Mutations in an antibody Fv directed at an Aureimonas germination protease

The starting design was an antibody Fv whose heavy chain lay against a helix of the target, a germination protease from Aureimonas (possibly one domain of it), while its light chain covered nearby strands and loops. All structures and binding outcomes were computed, with no experimental measurements behind them.

Target: MSRYRIETGTVEGQDWVPGPFHDAINALNDHDAVQAVRETLSQSGFADGWGDHARVLDPERREIARVPLDRSFWEH

Starting design: VH: QVQLVQSGAEVKKPGASVKVSCKASGYTFTKDFINWMRQAPGQGLEWMGWIFTSTYAQTYADKFQGRVTFTLDTSISTAYMELSRLRSDDTAVYYCARMVLRPRILQDYWGQGTLVTVSS VL: DVVMTQSPLSLPVTLGQPASISCRSSQSLLHSNGNTPLHWYLQKPGQSPQLLIYLASKRASGVPDRFSGSGSGTDFTLKISRVEAEDVGVYYCMQTWQFRRTFGQGTKLEIK

This is the structural model for those sequences.
Amino acid sequence: MSRYRIETGTVEGQDWVPGPFHDAINALNDHDAVQAVRETLSQSGFADGWGDHARVLDPERREIARVPLDRSFWEH
Amino acid sequence: QVQLVQSGAEVKKPGASVKVSCKASGYTFTKDFINWMRQAPGQGLEWMGWIFTSTYAQTYADKFQGRVTFTLDTSISTAYMELSRLRSDDTAVYYCARMVLRPRILQDYWGQGTLVTVSS
Amino acid sequence: DVVMTQSPLSLPVTLGQPASISCRSSQSLLHSNGNTPLHWYLQKPGQSPQLLIYLASKRASGVPDRFSGSGSGTDFTLKISRVEAEDVGVYYCMQTWQFRRTFGQGTKLEIK
Repeated sequence: MSRYRIETGTVEGQDWVPGPFHDAINALNDHDAVQAVRETLSQSGFADGWGDHARVLDPERREIARVPLDRSFWEH
Repeated sequence: QVQLVQSGAEVKKPGASVKVSCKASGYTFTKDFINWMRQAPGQGLEWMGWIFTSTYAQTYADKFQGRVTFTLDTSISTAYMELSRLRSDDTAVYYCARMVLRPRILQDYWGQGTLVTVSS
Repeated sequence: DVVMTQSPLSLPVTLGQPASISCRSSQSLLHSNGNTPLHWYLQKPGQSPQLLIYLASKRASGVPDRFSGSGSGTDFTLKISRVEAEDVGVYYCMQTWQFRRTFGQGTKLEIK
């Protein structure tokens, strides 16, 4: 299992503006981590003030996924 | 209809491991979270961690890091919690629970609890 | 981690009287649409915990309207307008703001 990091933020052009949310999970691989993050965020019920995206970072802190936090995401 | 049924009480010696099962019925087991809690005699609820039932992705409270592991057998809709290197202060009732917030309603179902006693 | 702190830890109440339980988080749980990931549970003697209030103020299915939740940010309150004998037990607040969950210490409600 590897430790993956999650953070929220706002995309401004090519830049990532960090938001206040940070957490971590353990997963077997990148795909499994991203799937669990998407499901956990969809159940969290908070969107505004945390930014317009979430991103998942691998153990080397590389961004492996970016999830838009729009109305479509929150209504699933 | 939704039901979580846990394995029976266990008595263990210090240094051993325990594995508690949690069998789900009445809903689709995958794409969900099983949370694990414990409650020592006369004490409050303590969250231990959760497992995502599709992928084994899991997280733990810091105090259990390195001692607890969650596993699944999706063919029988069952989650497991294993706690190792037991000591007497691990004596508690252990609960599994399905806690789902979708999309503005928290759905919350708890198992009946499993007493684990750790004594010499 | 977000730490949840309850007060009082013991709450003796006369039947028919109101009761109030406080929960404070170590950081703000409020977000802009008013959904606050703070929940209240009751554990009756000899039972598993059961959900009472979710998202700070919404009653779970089957929960009587004498139970109400309020608060935002870091300060949250559970109120019982008229305590009944069936309300005896331990009340917990719990946060789901993080992926991790944390419970308050519990408030034991007893009839005096």

Residues were numbered sequentially along each chain, rather than by an antibody scheme. Heavy F33, F52, T55 and L101 lined the target helix from D32 to Q43, and heavy R102 formed a salt bridge with target E39. Heavy Q58 paired backbones with target N26. Light F99 sat among target I6, F21, D23, I25, V37, T40 and L41, while light R100 formed a salt bridge with target D23. Light W97 rested against target F21 and W50, and light H31 met the target loop at G45 and F46. Each mutant was built from the best design so far, the incumbent, and compared with it.

(1) Given light H31→K, the binder was predicted to bind about as well as before. Lysine kept histidine's contacts with target G45 and F46 and added a hydrogen bond to the backbone of target S44. Light S32 and W97 also gained contacts, but without clear benefit, and the incumbent stayed.

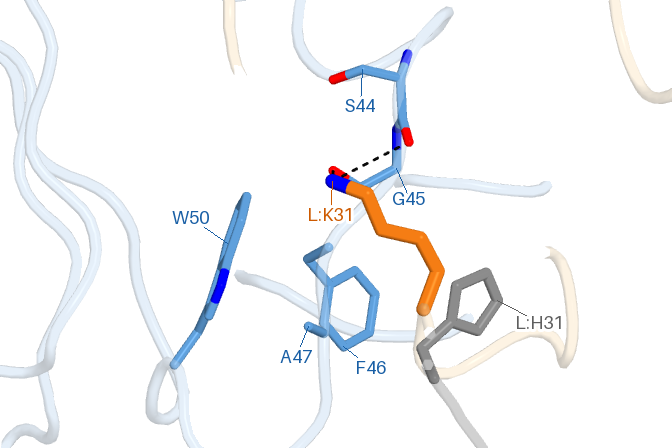
Light H31→K near target S44, G45 and F46, with the old binder laid onto the new pose, the old side chain gray, the new one orange and target residues blue. Dashes in these pictures mark polar contacts in a single prediction; the discussion ignores those that don't recur across predictions.

(2) Predicted binding after heavy Q58→T was weaker. This CDR-H2 position kept its backbone pairing with target N26, but the shorter, branched threonine no longer lay against target M1. Light F99 also lost target V37, while heavy W50 gained target T40. The losses may have outweighed the gain, and glutamine was retained.

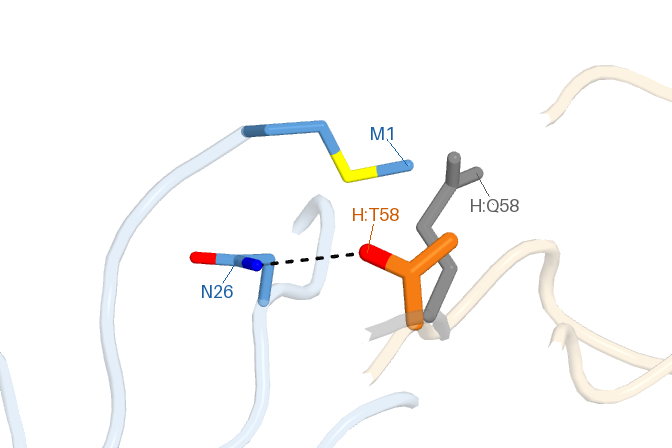
Heavy Q58→T beside target M1 and N26.

(3) The heavy V100→Y mutant showed essentially unchanged computed binding. Valine and tyrosine alike only grazed target Q43 from CDR-H3, so the larger ring apparently found little to engage. The mutation was not adopted.

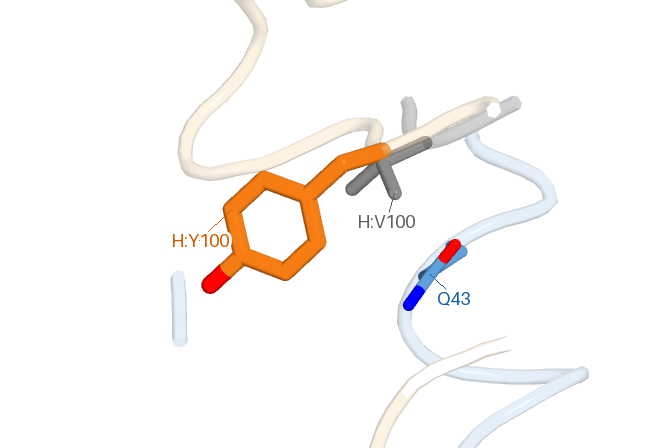
Heavy V100→Y beside target Q43.

(4) For mutant light S32→H, predicted affinity was similar to the incumbent's. In CDR-L1, serine had only brushed target D48, whereas histidine paired backbones with target F46 and both touched and hydrogen-bonded to target W74. The richer contacts brought no evident advantage, and serine stayed.

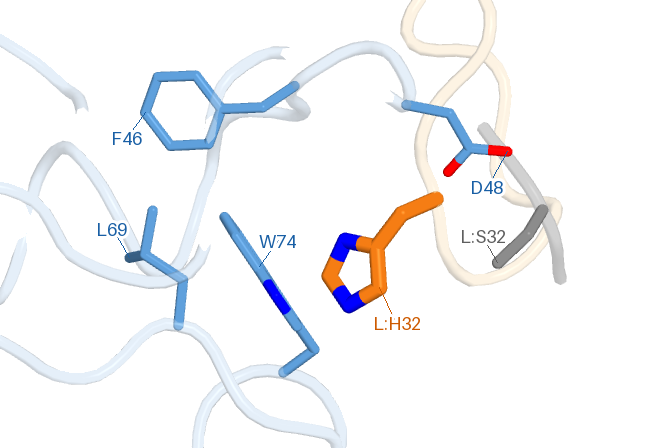
Light S32→H near target F46, D48 and W74, with the old binder laid onto the new pose.

(5) The heavy F52→L/heavy V100→Y/light P37→R mutant was modelled as a better binder than the incumbent. In CDR-L1, where proline had made no steady contact, arginine reached target S44 and hydrogen-bonded to its backbone, a natural role for a long donor side chain. Leucine in CDR-H2 kept target A36 and E39 but gave up Q35, and the tyrosine made no stable contact. Heavy R102 lost its salt bridge. The new arginine was a plausible contributor, though its effect was not isolated, and all three mutations were carried forward.

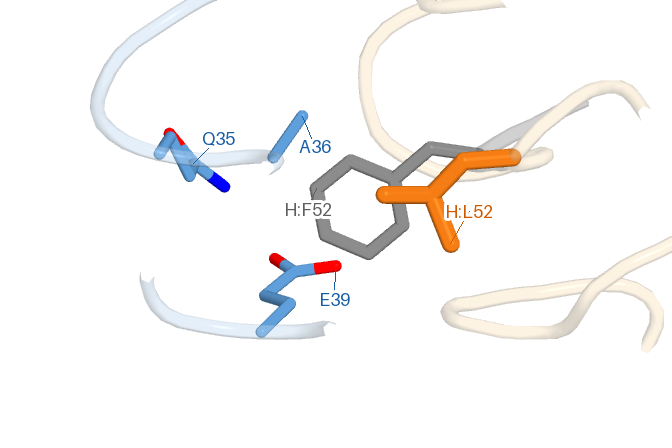
Heavy F52→L beside target Q35, A36 and E39.

(6) With heavy F33→T/heavy T59→F/light S32→V, the binder was expected to be poorer than the incumbent. Threonine in CDR-H1 lost the ring's packing against target T40 and Q43. Heavy F59 and light V32 traded hydrogen bonds to the backbones of target A24 and F46, respectively, for packing contacts. Either the lost aromatic surface or the lost polar bonds could have mattered, and the set was discarded.

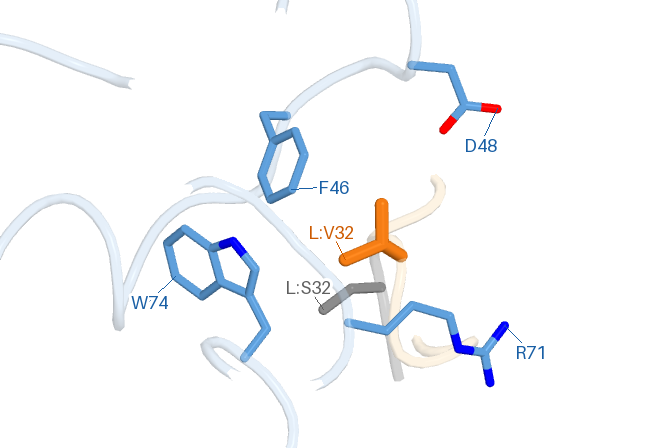
Light S32→V near target F46, D48 and W74, with the old binder laid onto the new pose.

(7) Given light W97→S, the binder was predicted to bind better. The CDR-L3 tryptophan had lain against target F21, A47 and W50, while serine scarcely reached target S44 and W50. However, light Q98 now met target F21 and heavy L101 met target Q43, although light F99 lost its packing with target D23. Removing the bulky ring may have let the surrounding loops settle more favorably. This mutant became the incumbent.

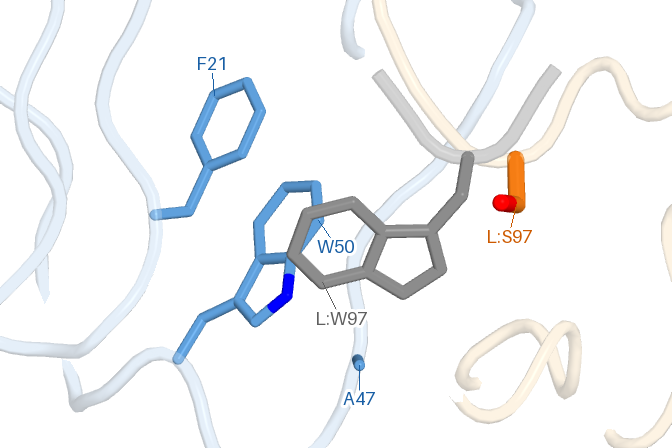
Light W97→S beside target F21, A47 and W50.

(8) Computed binding after heavy F33→Y/heavy A57→F/light R100→N was far weaker. The mutant could not be placed reliably on the target, leaving its contacts unknown. Previously, heavy F33 had rested on target T40 and Q43, heavy A57 had sat close to target I25, N26, A27 and A36, and light R100 had paired with target D23. Crowding by the larger residues and loss of the salt bridge were both possible causes. None of the mutations was kept.

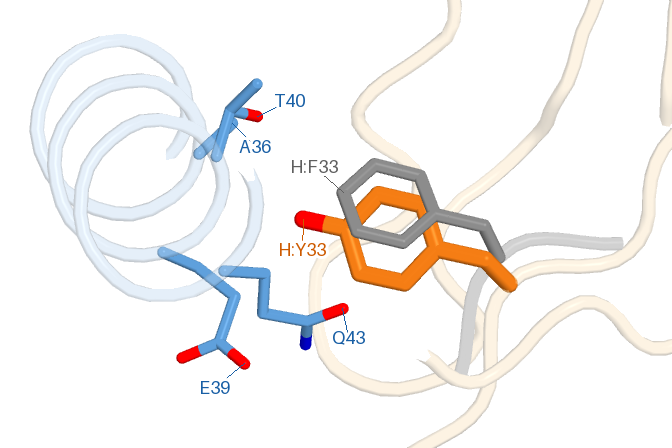
Heavy F33→Y near target E39, T40 and Q43, with the mutant laid onto the earlier design's pose.

(9) The heavy R102→Y mutant showed sharply reduced predicted binding. Both side chains made only glancing contact with target Q43 from CDR-H3, so the contacts did not explain the drop. Arginine was retained.

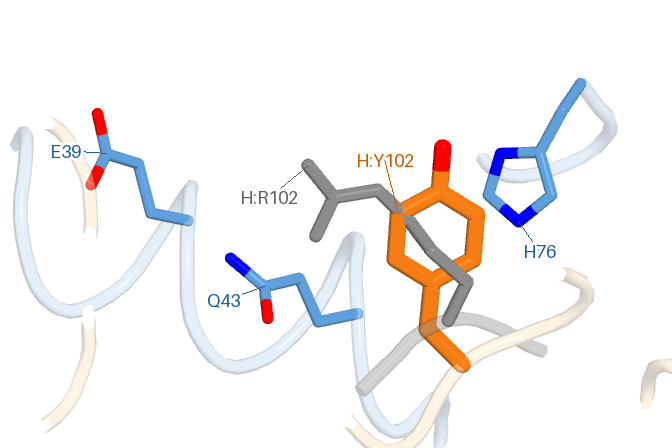
Heavy R102→Y near target E39, Q43 and H76.

(10) For mutant light H31→K, computed affinity was higher than the incumbent's. Lysine gave up histidine's hydrogen bond to the backbone of target S44 but extended its packing from target G45 to F46. Neighboring light S32 gained hydrogen bonds to target D48, and heavy F33 reached target E39. The same mutation had been neutral in mutant 1, suggesting that its value depended on the intervening changes. It was carried forward.

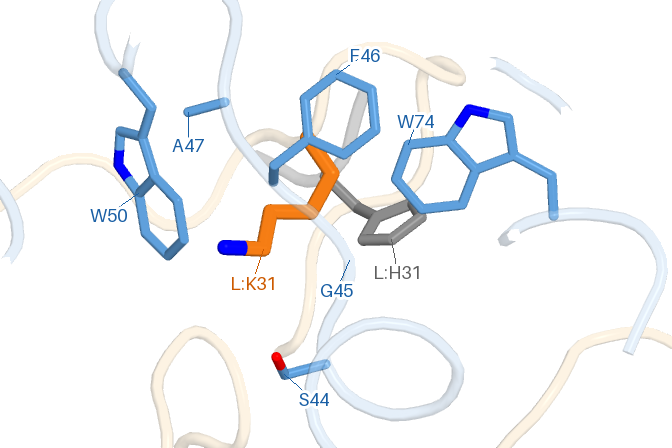
Light H31→K near target S44, G45 and F46.

(11) The heavy F33→M/heavy Y56→F/light F99→N mutant was modelled as a far worse binder than the incumbent. Asparagine at light 99 kept target F21 and hydrogen-bonded to D23, but lost I6, I25, T40 and L41. Heavy M33 retained only target Q43, heavy F56 lost target M1, and the binder shifted. A small polar amide probably suited the largely hydrophobic patch poorly, although the mutations were not tested separately. All were rejected.

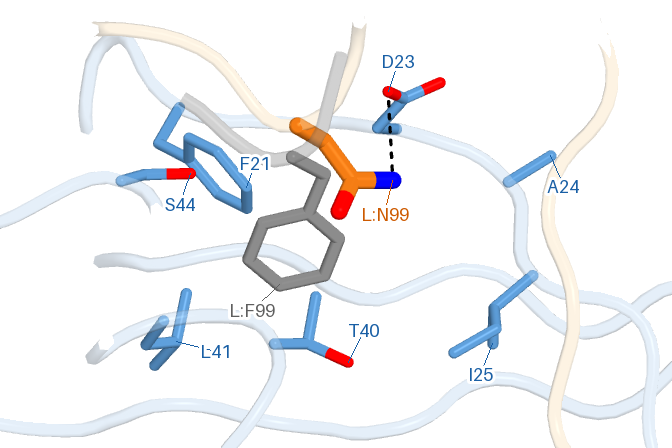
Light F99→N among target F21, D23, I25, T40 and L41.

(12) With heavy K31→N/heavy Q58→N/light S97→W, the binder was expected to be much poorer than the incumbent. In CDR-H1, asparagine nearly lost the lysine's contact with target E39. Heavy N58 held target N26 but lost M1, as threonine had, and heavy Y56 lost target M1 and L28. The restored tryptophan touched target A47 and W50, yet reversed a favorable mutation. Each change could have contributed, and the incumbent stood.

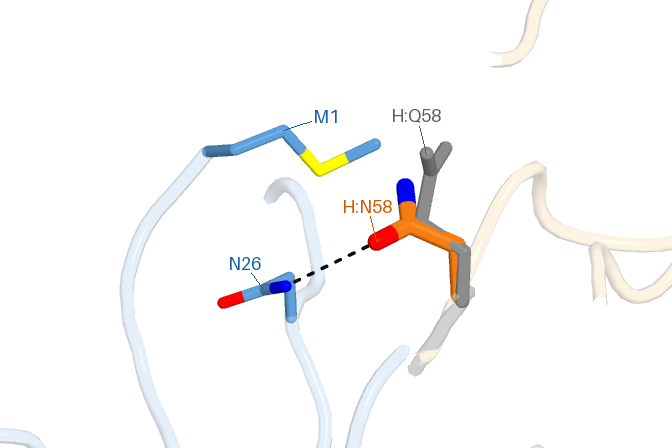
Heavy Q58→N beside target M1 and N26.

(13) Given heavy K31→H/heavy R102→T/light L30→Q, the binder was predicted to bind far worse. Histidine only skimmed target E39, where lysine had packed. Heavy 102 had no steady contact before or after, and light 30 remained marginal at target A47. Nevertheless, the binder moved, parting light N33 from target W74 and light F99 from target I25. The result echoed mutant 9 without isolating the arginine's role, and the set was dropped.

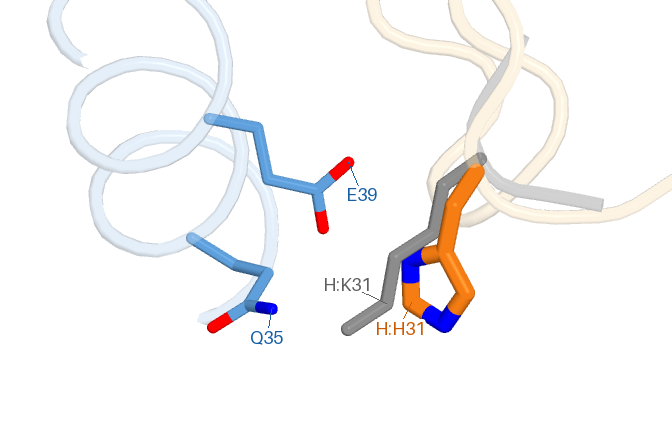
Heavy K31→H beside target Q35 and E39.

(14) Predicted binding after heavy S54→N was about the same. This CDR-H2 position lost its hydrogen bond to target E39, while heavy R102 gained one to target S42 and a contact with target H76. These changes may have offset each other, and serine stayed.

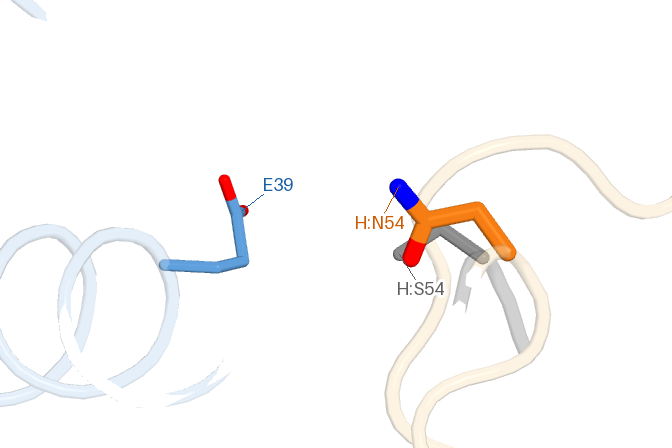
Heavy S54→N beside target E39.

(15) The heavy R104→G/light S32→N/light N33→D mutant showed improved computed binding. Light N32 kept serine's backbone pairing with target F46 and its bonds to D48, and added packing against target A47 and W74. Light D33 added a hydrogen bond to its existing contact with target W74, whose indole NH is a good partner for a carboxylate. Heavy 104, in CDR-H3, made no steady contact as either residue. Heavy K31 formed a salt bridge with target E39 as heavy S54 let go of it. No single mutation could be credited, and all three were adopted.

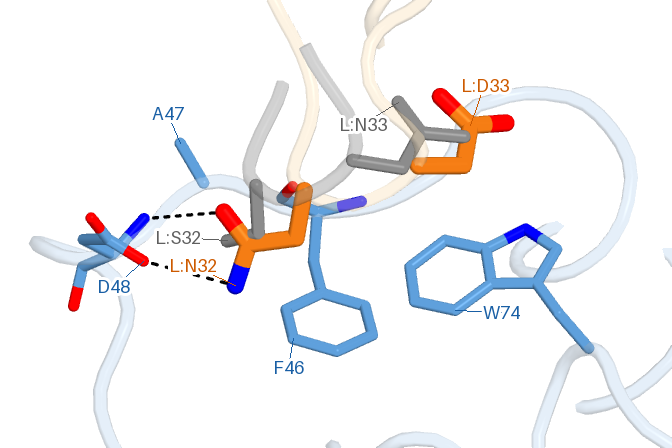
Light S32→N/light N33→D near target F46, A47, D48 and W74.

(16) For mutant light R101→K, predicted affinity was close to the incumbent's. The CDR-L3 arginine had hardly reached target Q43, and lysine made no lasting contact. An exchange that preserved charge at the margin of the interface presumably altered little, and it was not kept.

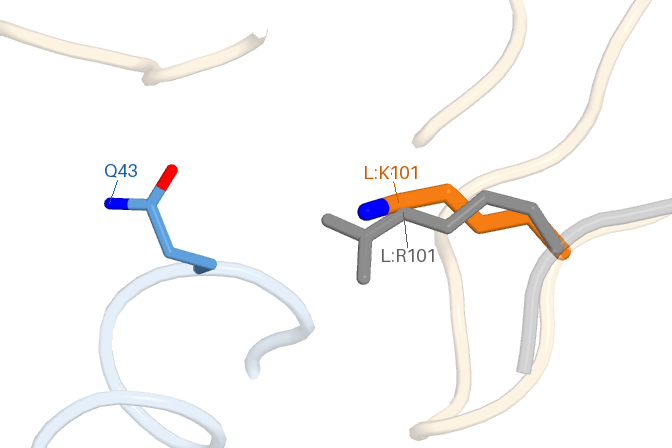
Light R101→K beside target Q43.

Mutant 15 was the best design overall and was predicted to bind far better than the starting design, with a confidently modelled interface. It carried heavy F52→L/V100→Y/R104→G and light H31→K/S32→N/N33→D/P37→R/W97→S.

Final design: VH: QVQLVQSGAEVKKPGASVKVSCKASGYTFTKDFINWMRQAPGQGLEWMGWILTSTYAQTYADKFQGRVTFTLDTSISTAYMELSRLRSDDTAVYYCARMYLRPGILQDYWGQGTLVTVSS VL: DVVMTQSPLSLPVTLGQPASISCRSSQSLLKNDGNTRLHWYLQKPGQSPQLLIYLASKRASGVPDRFSGSGSGTDFTLKISRVEAEDVGVYYCMQTSQFRRTFGQGTKLEIK

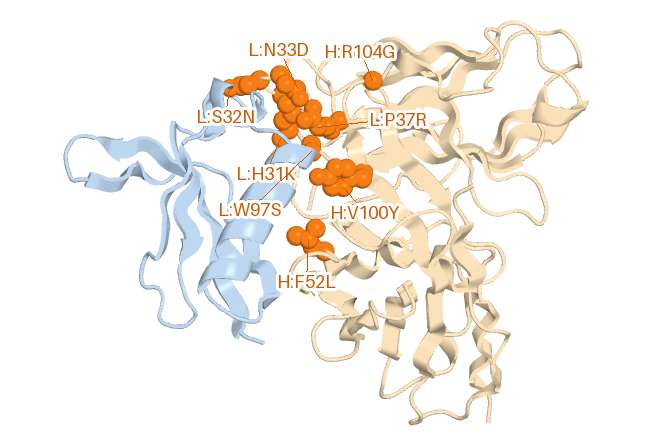
The whole final complex, with the target pale blue, the binder pale orange and side chains that differ from the start as orange spheres.

The predictions favored a large hydrophobic side chain, light F99, on the patch formed by target I6, F21, I25 and L41, with positive light R100 beside target D23. Along the target helix they favored phenylalanine at heavy 33 against T40 and Q43, with heavy K31, L52 and Y100 around target E39. Heavy Q58 and T59 held the backbone of the target strand at N26 and A24. At the target's S44 to D48 segment and W74, the preferred partners were long, positive light K31 and R37 and hydrogen-bonding light N32 and D33. Many of these preferences rested on combined mutations and final contacts.

Single mutations gave the clearest guidance, favoring serine over tryptophan at light 97, lysine at light 31 in the later background, glutamine over threonine at heavy 58, and arginine over tyrosine at heavy 102 despite its scant contact. The predictions also discouraged combinations that replaced heavy F33, light F99 or light R100, and they did not consistently reward added bulk or extra contacts.